# Mutating a nanobody against N-alpha-acetyltransferase 40

The target is N-alpha-acetyltransferase 40 from Rhabditida: MKADAKKKLVKKATKLINTENAIDGTKRFENISSEKVHFAFSWGTHLSDEEFEWVFQLFVINMRTMYQISQWGYDEVSKKQELRATTSRYIIAKNEDKKPIAYLHYRFDIDFDSAVLYCYEIQVEDKYQVKGIGSALLSIAECLGKKMSMDKLMATVFAFNGNSLAFFHKNGFSVDSSCPDAGDYLILSKPLSD

The starting nanobody, numbered sequentially rather than by an antibody scheme: QVQLQESGGGSVQAGGSLKLSCAASGRGFSLLTVGWFRQAPGQDREFVATISPRPRARYADSVKGRFTISRDNAKNTGYLQMNSLKPEDTAVYYCAASPGGSTRYRDDYEYWGQGTQVTVSS

Here is the predicted structure of the unmutated complex.
């Protein structure tokens, strides 16, 4: 598929409003989690200030220290802009009380000659970790990426973040061909083939 | 809206090295893909390298292994380290930026610097 055609696919996927309908609902993915959870989609720009604050604070709790010690560094203004960019998309996991407990921040994008669903963040509240919620979020993203004709899922993970590396490996990711030989991060991908 | 300014060009003998910088002013550099393109006299502007905001670097085949693209979001600056330079690398080098993903196509880049001359003598 040529570059112009892939750009059109990414634009179409990015403009998708009824995401849940595009993948025929999310009910079947609830079985992946040992916790009773439900999933909702949102555009980053449509998050309420309360929802956005929760998204940001969960990132801070889980990730800020890793950013600070990395070659990337941490800049709060830039991170908030990234989390609420016009192309930012969210899958939010909620408990039985309808409170958010985890999220996946993703974007549809072009990676050179590939159309991708890029997993920017997967964040799970501490007491809900290691219960399959992250895997359920990734399974939803995989289904969505396939439905929107993306070539692969992608993620970038700090090389010193062993738990995250193990998580992505368990979920079928491997080192992407674009990954640099050196540095404090790895670029991971999962092909989306039939 | 971003404005880009290249620096670090100059003359070097074959086998030498140069490091180009691309200073950005304005907001949102950390959200932009940075590209380097070059144009020799009488030729079309040619893709050299690109780096996404979550840094993934991609290179033209002609520069792989010799050039390294990087970025420093805290300084709003992109870089192109050019090693093992050859006379055919002689060109005006342009920094470019895009709100979209990494791409080799110049038409996908919205912001451009004015260029810096690199000359490699034999």
């Amino acid at each position: 598929m040529k570059a112009d055609a892939k750009k059109k696919l990414v634009k179409k996927a990015t403009k998708l409003i009824n995401t849940e309908n595009a993948i025929d609902g999310t009910k079947r993915f609830e079985n992946i989690s040992s916790e009773k959870v439900h999933f909702a989609f949102s555009w980053g720009t449509h998050l309420s200030d309360e929802e956005f604050e929760w998204v940001f604070q969960l990132f801070v709790i889980n990730m800020r220290t890793m950013y600070q010690i990395s070659q990337w560094g941490y800049d709060e203004v830039s991170k908030k802009q990234e989390l609420r960019a016009t192309t930012s998309r969210y899958i939010i996991a909620k408990n039985e009380d309808k409170k958010p407990i985890a999220y996946l921040h993703y974007r549809f994008d072009i990676d050179f000659d590939s159309a991708v669903l890029y997993c920017y963040e997967i964040q799970v509240e501490d007491k809900y970790q290691v219960k399959g919620i992250g895997s359920a979020l990734l399974s939803i993203a995989e289904c969505l990426g396939k439905k929107m004709s993306m070539d692969k899922l992608m993620a970038t993970v700090f090389a010193f973040n062993g738990n995250s590396l193990a998580f992505f490996h368990k979920n079928g990711f491997s080192v992407d061909s674009s990954c640099p030989d050196a540095g404090d991060y790895l670029i991971l991908s999962k092909p989306l083939s039939d | 809206q971003v404005q880009l300014q290249e620096s670090g060009g100059g003359s070097v003998q074959a086998g030498g090295s140069l490091k180009l910088s691309c200073a950005a002013s304005g907001r949102g550099f950390s959200l932009l893909t940075v590209g380097w393109f070059r144009q020799a006299p009488g030729q079309d502007r040619e893709f050299v390298a690109t780096i996404s905001p979550r840094p993934r670097a991609r290179y033209a085949d002609s520069v792989k292994g010799r050039f390294t693209i990087s970025r420093d979001n805290a300084k709003n600056t992109g870089y192109l380290q050019m090693n093992s330079l050859k006379p055919e690398d002689t060109a005006v080098y342009y920094c470019a930026a895009s709100p979209g993903g990494s791409t080799r196509y110049r038409d996908d880049y919205e912001y451009w610097g004015q260029g810096t001359q690199v000359t490699v003598s034999s």

All structures and binding effects here are computed predictions, not measurements.

## Lysine in place of Ser102

Q: The binder's Ser102, in CDR3, forms backbone-to-backbone hydrogen bonds with the target's Ile110 and Phe112. Is lysine here harmful or helpful?

A: Very harmful, the prediction says. No reliable bound arrangement emerges, so the new contacts are unknown. A long side chain may not fit where the backbones run so close.

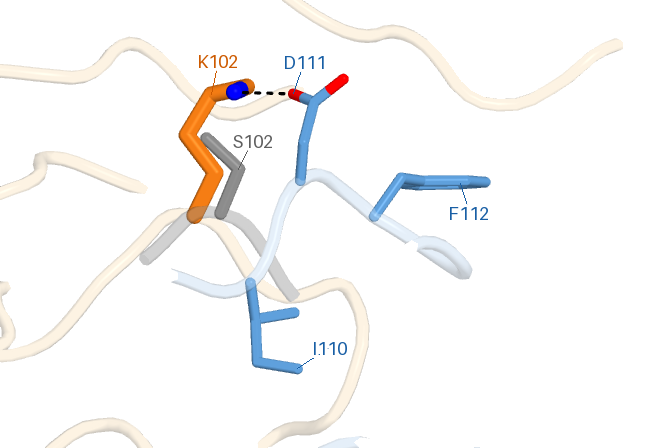
Lysine in place of Ser102 near Ile110, Asp111 and Phe112, with the old side chain gray, the new one orange and target residues blue. In every panel, a dashed line is a polar contact in that particular model; the text counts only contacts that most of the models share.

## Glycine in place of Pro55

Q: Pro55, in CDR2, rests against the target's Trp72 and Tyr185, and its backbone hydrogen-bonds to Tyr185. How does glycine affect binding?

A: Predicted binding improves, making this the best design so far. The backbone bond survives, and the binder's Arg54 and Arg56 rearrange, gaining hydrogen bonds to the target's Thr156 and Ile110, respectively. Removing the rigid ring probably lets the loop settle.

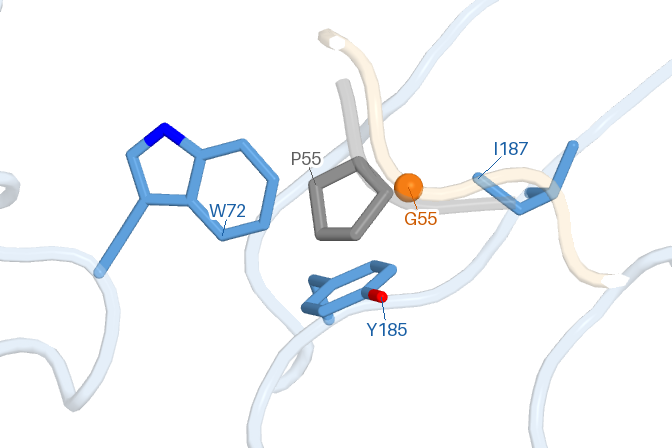
Glycine in place of Pro55, with the target's Trp72 and Tyr185.

## Leucine in place of Arg58

Q: Arg58, in CDR2, forms a salt bridge with the target's Asp111, hydrogen-bonds to Ser177 and touches Phe112 and Ser178, though it lies near the positive Lys152. Is leucine tolerated without loss of affinity?

A: No, predicted affinity falls. Leucine keeps only the Phe112 contact, and the binder's Ala57 loses its backbone bond to the target's Ser178. This site seems to need a polar group.

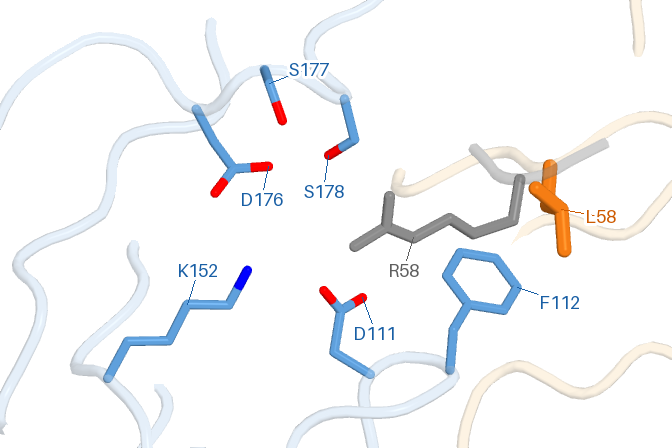
Leucine in place of Arg58, with the target's Asp111, Phe112 and Ser178.

## Tryptophan in place of Tyr105

Q: Tyr105, in CDR3, leans on the target's Ala3. True or false: tryptophan here weakens binding?

A: False; predicted binding barely shifts, so tyrosine stays. Tryptophan meets the same alanine, which presumably offers little extra surface for a larger ring.

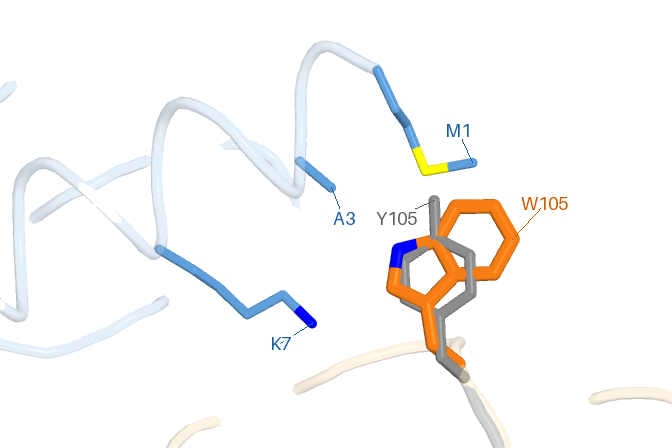
Tryptophan in place of Tyr105, with the target's Ala3 and Lys7.

## Serine in place of Gly55

Q: The binder's Gly55 hydrogen-bonds to the target's Tyr185 through its backbone. Is serine harmful or helpful?

A: Strongly harmful in the model. Serine keeps that bond and touches the target's Trp72, as proline did, but the binder's Arg54 and Arg56 lose their new bonds to Thr156 and Ile110. Even a small side chain appears to unsettle the loop.

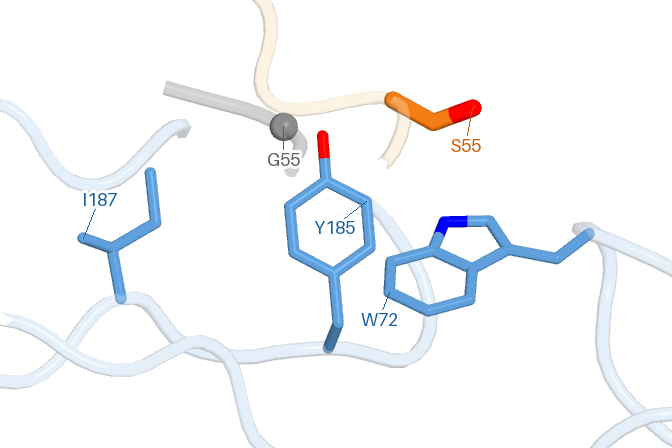
Serine in place of Gly55, with the target's Trp72 and Tyr185.

## Leucine in place of Arg54

Q: Arg54, in CDR2, lies against the target's Tyr118 and Tyr120, near Lys79. It forms a salt bridge with Glu82 and hydrogen bonds with Tyr67, Thr156 and the Tyr120 backbone. What does leucine do to binding?

A: Predicted binding is badly impaired. Leucine still meets Tyr118, Tyr120 and Thr156, but loses the salt bridge and the side-chain hydrogen bonds. Hydrophobic contact alone seems insufficient.

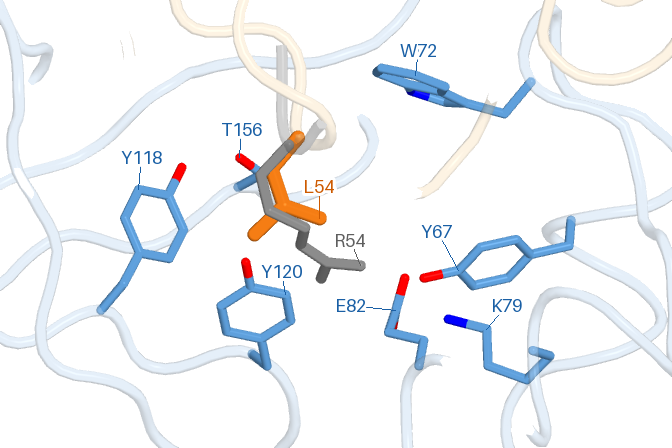
Leucine in place of Arg54, with the target's Glu82, Tyr118 and Tyr120.

## Asparagine in place of Arg56

Q: Arg56, in CDR2, forms salt bridges with the target's Asp109 and Asp111, bonds to the Ile110 backbone and touches Tyr118, Met154, Ser178 and Ile187. Is asparagine tolerated?

A: Yes, and predicted affinity even improves, so this becomes the best design so far. Asparagine gives up the salt bridges, hydrogen-bonds to Tyr118 and Ser178, and still touches Ile187. A compact polar group may fit here with less strain.

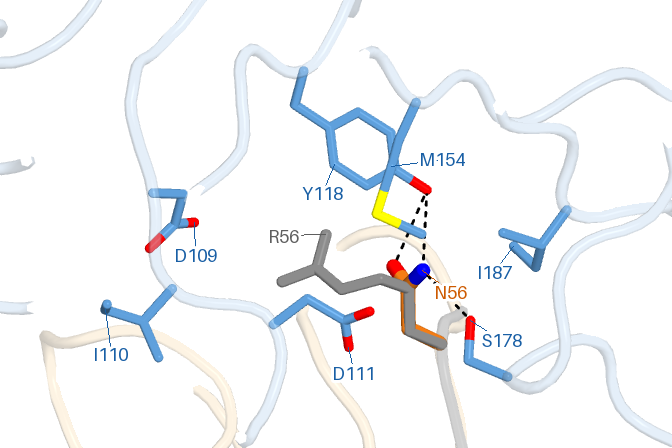
Asparagine in place of Arg56, with the target's Asp111, Tyr118 and Ser178.

## Glycine in place of Ala57

Q: Ala57, in CDR2, pairs its backbone with that of the target's Ser178. True or false: glycine makes the nanobody a weaker binder?

A: False; computed binding is about the same, and alanine stays. The backbone bond, which needs no side chain, persists, while the binder's Asn56 merely switches partners.

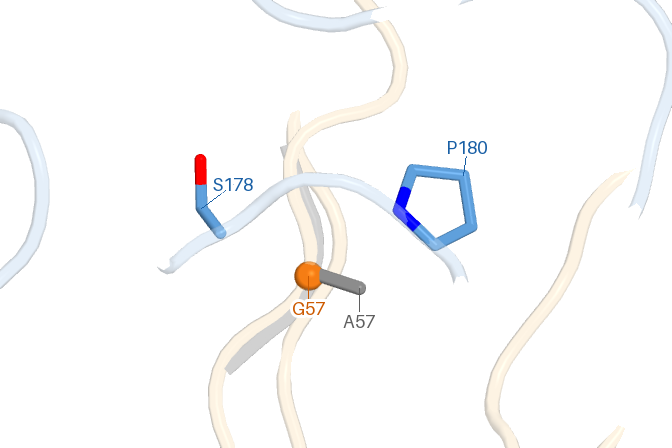
Glycine in place of Ala57, with the target's Ser178 and Pro180.

## Arginine in place of Ser30, proline in place of Ala57, leucine in place of Gly101

Q: Ser30, in CDR1, grazes the target's Ser78, while the backbones of Ala57 and Gly101 (CDR3) bond to its Ser178 and Asp109, respectively. Are these mutations together harmful or helpful?

A: Neither, by prediction, and none is kept. Arg30 bonds to the backbone of the target's Trp72 and Gly73, Pro57 meets Pro180, and Leu101 covers Asp109 and Ile110. The original backbone bonds disappear, perhaps cancelling these gains.

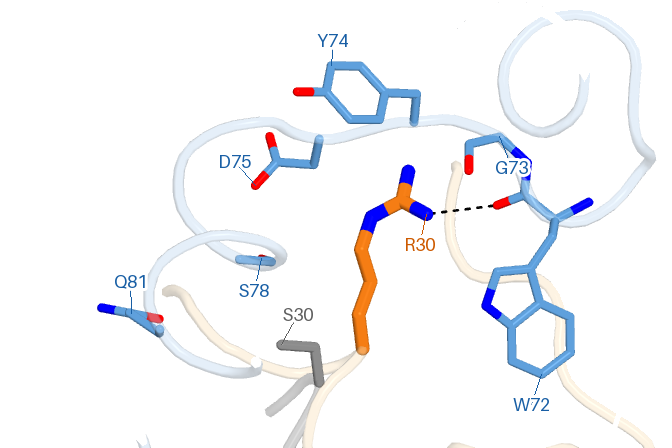
Arginine in place of Ser30, with the target's Trp72, Gly73 and Ser78.

## Asparagine in place of Arg54

Q: The binder's Arg54 still links the target's Glu82, Tyr118, Tyr120 and Thr156. How does binding fare with asparagine?

A: It is predicted to be much weaker. The nanobody shifts on the target, and Asn54 rests against Trp72 instead. Short and neutral, it probably cannot hold the loop in place.

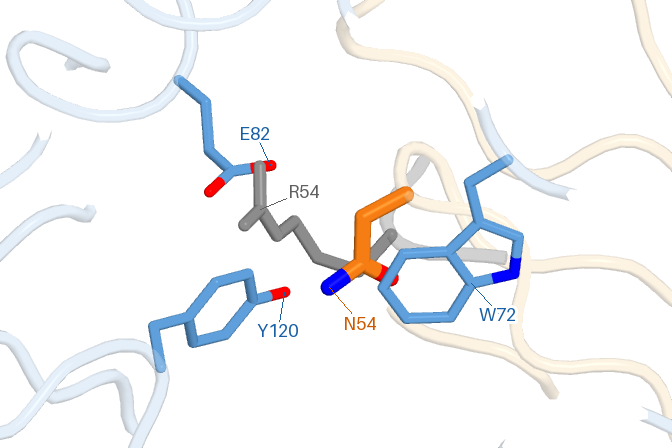
Asparagine in place of Arg54 near the target's Trp72, Glu82 and Tyr120, with the old binder laid onto the new pose.

## Serine in place of Arg54

Q: The binder's Arg54 reaches past the target's Tyr118 and Tyr120 to Glu82. Is serine tolerated without loss of affinity?

A: No, modelled affinity drops, though less than with leucine or asparagine. Serine touches Tyr118 and hydrogen-bonds to Tyr120 and Thr156, which may soften the loss. Every replacement so far lacks the Glu82 salt bridge.

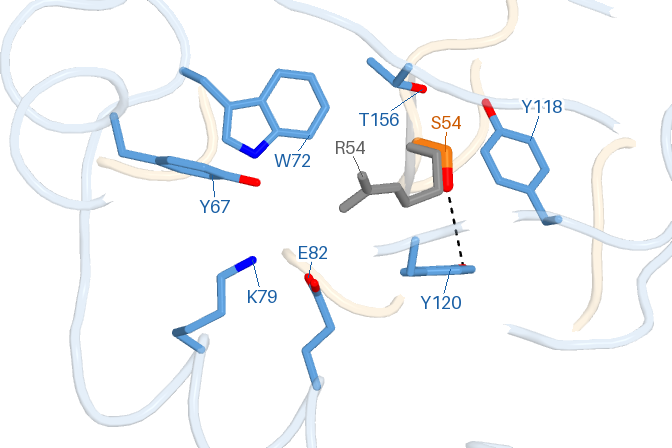
Serine in place of Arg54, with the target's Glu82, Tyr120 and Thr156.

## Threonine in place of Ser102

Q: The binder's Ser102 pairs with the target's backbone at Ile110 and Phe112. True or false: threonine weakens binding?

A: False, predicted binding strengthens, and this is now the best design so far. Threonine keeps the pairing and adds hydrogen bonds to Asp111 and the Phe112 backbone. Its branched shape may orient the hydroxyl without lysine's bulk.

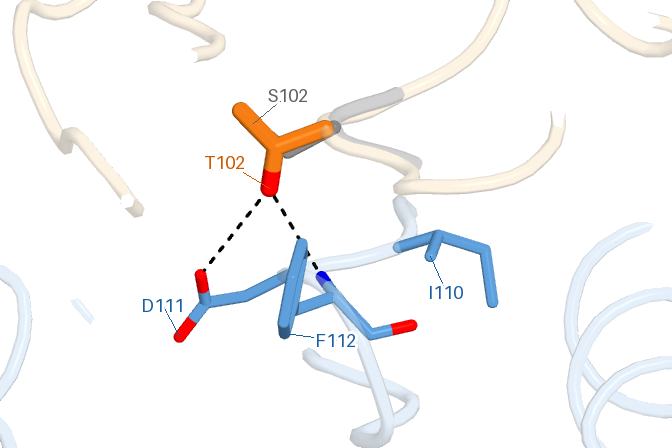
Threonine in place of Ser102, with the target's Ile110, Asp111 and Phe112.

## Arginine in place of Tyr105

Q: The binder's Tyr105 touches only the target's Ala3. Is arginine harmful or helpful?

A: Neither, the model suggests, and tyrosine remains. Arginine forms a salt bridge with the target's Asp4 but sits near its Lys7, so attraction and repulsion may balance.

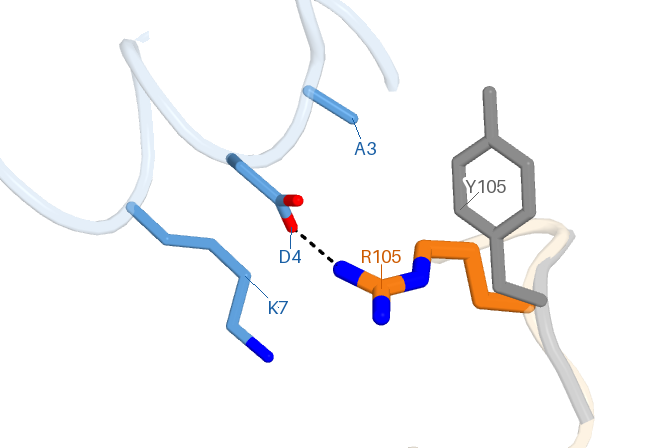
Arginine in place of Tyr105, with the target's Ala3, Asp4 and Lys7.

## Arginine in place of Ile51, isoleucine in place of Ala57, histidine in place of Arg58

Q: In CDR2, Ile51 brushes the target's Tyr185, and Ala57 bonds to the Ser178 backbone. Arg58 forms salt bridges with Asp111 and Asp176, near Lys152. What do these mutations do to binding?

A: Predicted binding improves, and all three enter the best design so far. Arg51 makes only glancing contact, while Ile57 keeps the backbone bond and adds contact with Pro180. His58 hydrogen-bonds to Asp111 and touches Phe112 and Ser178, without the repulsion from Lys152. Better packing and less repulsion could both contribute, but no mutation can be credited alone.

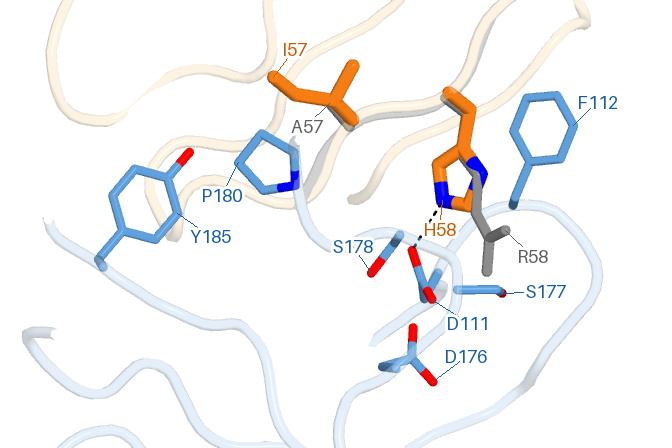
Histidine in place of Arg58 and isoleucine in place of Ala57, with the target's Asp111, Ser178 and Pro180.

## Aspartate in place of Glu110

Q: The binder's Glu110, in CDR3, has no lasting contact with the target. Is aspartate tolerated?

A: Yes, with predicted affinity essentially unchanged, and glutamate stays. Aspartate is equally uninvolved, which probably explains the result.

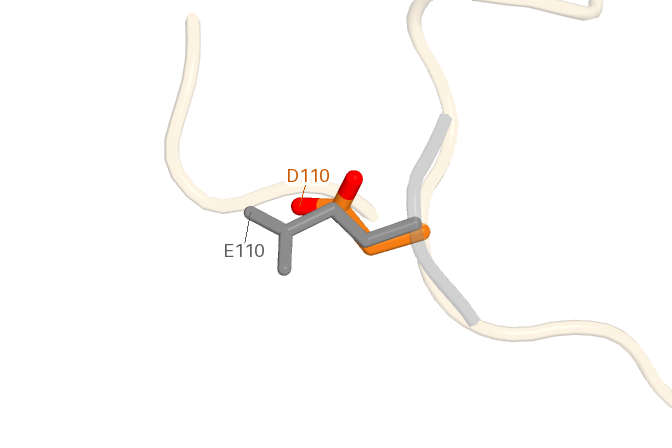
Aspartate in place of Glu110, with no target residue close enough to draw.

## Threonine in place of Ser98, serine in place of Thr103, glutamate in place of Arg104

Q: In CDR3, Ser98 makes no stable target contact and Thr103 skims the target's Phe112. Arg104 lies against Phe112 and forms a salt bridge with Asp113. True or false: these mutations weaken binding?

A: False; predicted binding hardly moves, and they are not kept. Thr98 and Ser103 behave like their predecessors, while Glu104 retains Phe112 but loses the salt bridge. That bridge seems dispensable, at least in this combination.

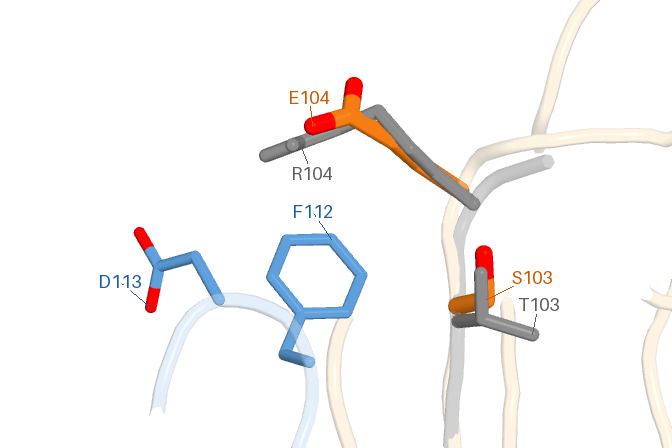
Glutamate in place of Arg104 and serine in place of Thr103, with the target's Phe112 and Asp113.

## Histidine in place of Arg54, methionine in place of His58, serine in place of Thr102

Q: The binder's Arg54 pairs with the target's Glu82, while His58 and Thr102 both hydrogen-bond to its Asp111. Is this combination harmful or helpful?

A: Severely harmful, as modelled. His54 keeps the target's Tyr118 and Tyr120 but loses Glu82, and neither Met58 nor Ser102 hydrogen-bonds to Asp111. Each loss echoes an earlier variant, though their shares cannot be separated.

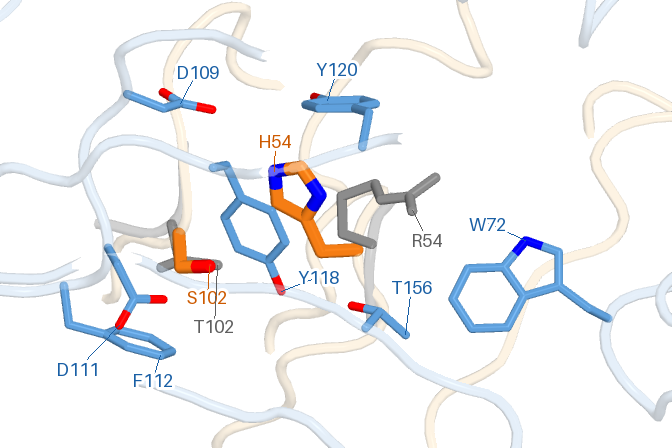
Histidine in place of Arg54 and serine in place of Thr102, with the target's Asp111, Tyr118 and Tyr120.

## Phenylalanine in place of Gly55, arginine in place of Asn56, arginine in place of His58

Q: The binder's Gly55 bonds to the target's Tyr185, Asn56 to Tyr118 and Ser178, and His58 to Asp111. How does binding respond to these mutations?

A: It is predicted to fall steeply. Phe55 lies against Trp72 and Tyr185 but loses the backbone bond. Arg56 and Arg58 form salt bridges with Asp109 and Asp111, yet the binder's Ile57 loses hold of Ser178 and Pro180. The added bulk may displace the loop, with no single cause isolated.

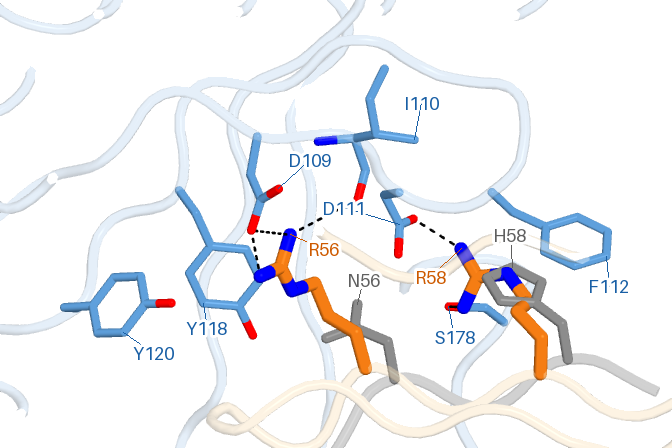
Arginines in place of Asn56 and His58, with the target's Asp109, Asp111 and Ser178.

## What this target wants from a binder

The best design overall carries Arg51, Gly55, Asn56, Ile57, His58 and Thr102. It has a confidently modelled interface and is predicted to bind far better than the starting nanobody.

Its sequence: QVQLQESGGGSVQAGGSLKLSCAASGRGFSLLTVGWFRQAPGQDREFVATRSPRGNIHYADSVKGRFTISRDNAKNTGYLQMNSLKPEDTAVYYCAASPGGTTRYRDDYEYWGQGTQVTVSS

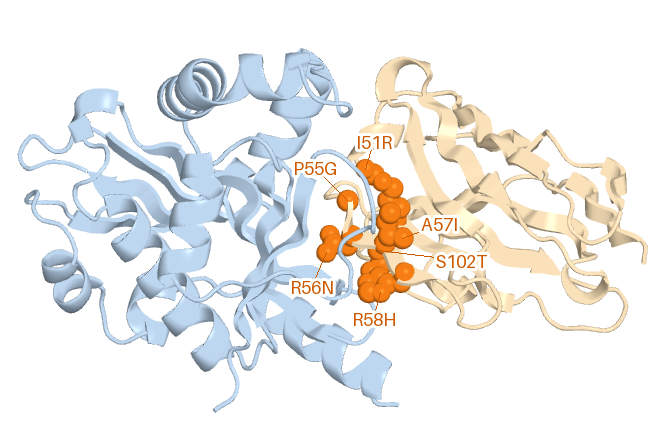
The final complex, with the target pale blue, the binder pale orange and side chains that differ from the start as orange spheres.

CDR2 carries much of the interface. The predictions favor arginine at binder position 54, long enough to lie along the target's Tyr118 and Tyr120 and pair with Glu82. They favor glycine at 55 and a compact, polar asparagine at 56. Isoleucine at 57 and histidine at 58 are supported only as a set with Arg51, combining a backbone bond to the target's Ser178, contact with Pro180 and a hydrogen bond to Asp111.

In CDR3, the predictions favor threonine at 102, bonded to the target's stretch from Ile110 to Phe112. Binder positions 105 and 110 seem indifferent to the mutations tried.

They argue against replacing Arg54, adding a side chain at 55, or placing leucine at 58 or lysine at 102. Apart from the link to the target's Glu82, close fit and well-placed hydrogen bonds appear to matter more than extra salt bridges.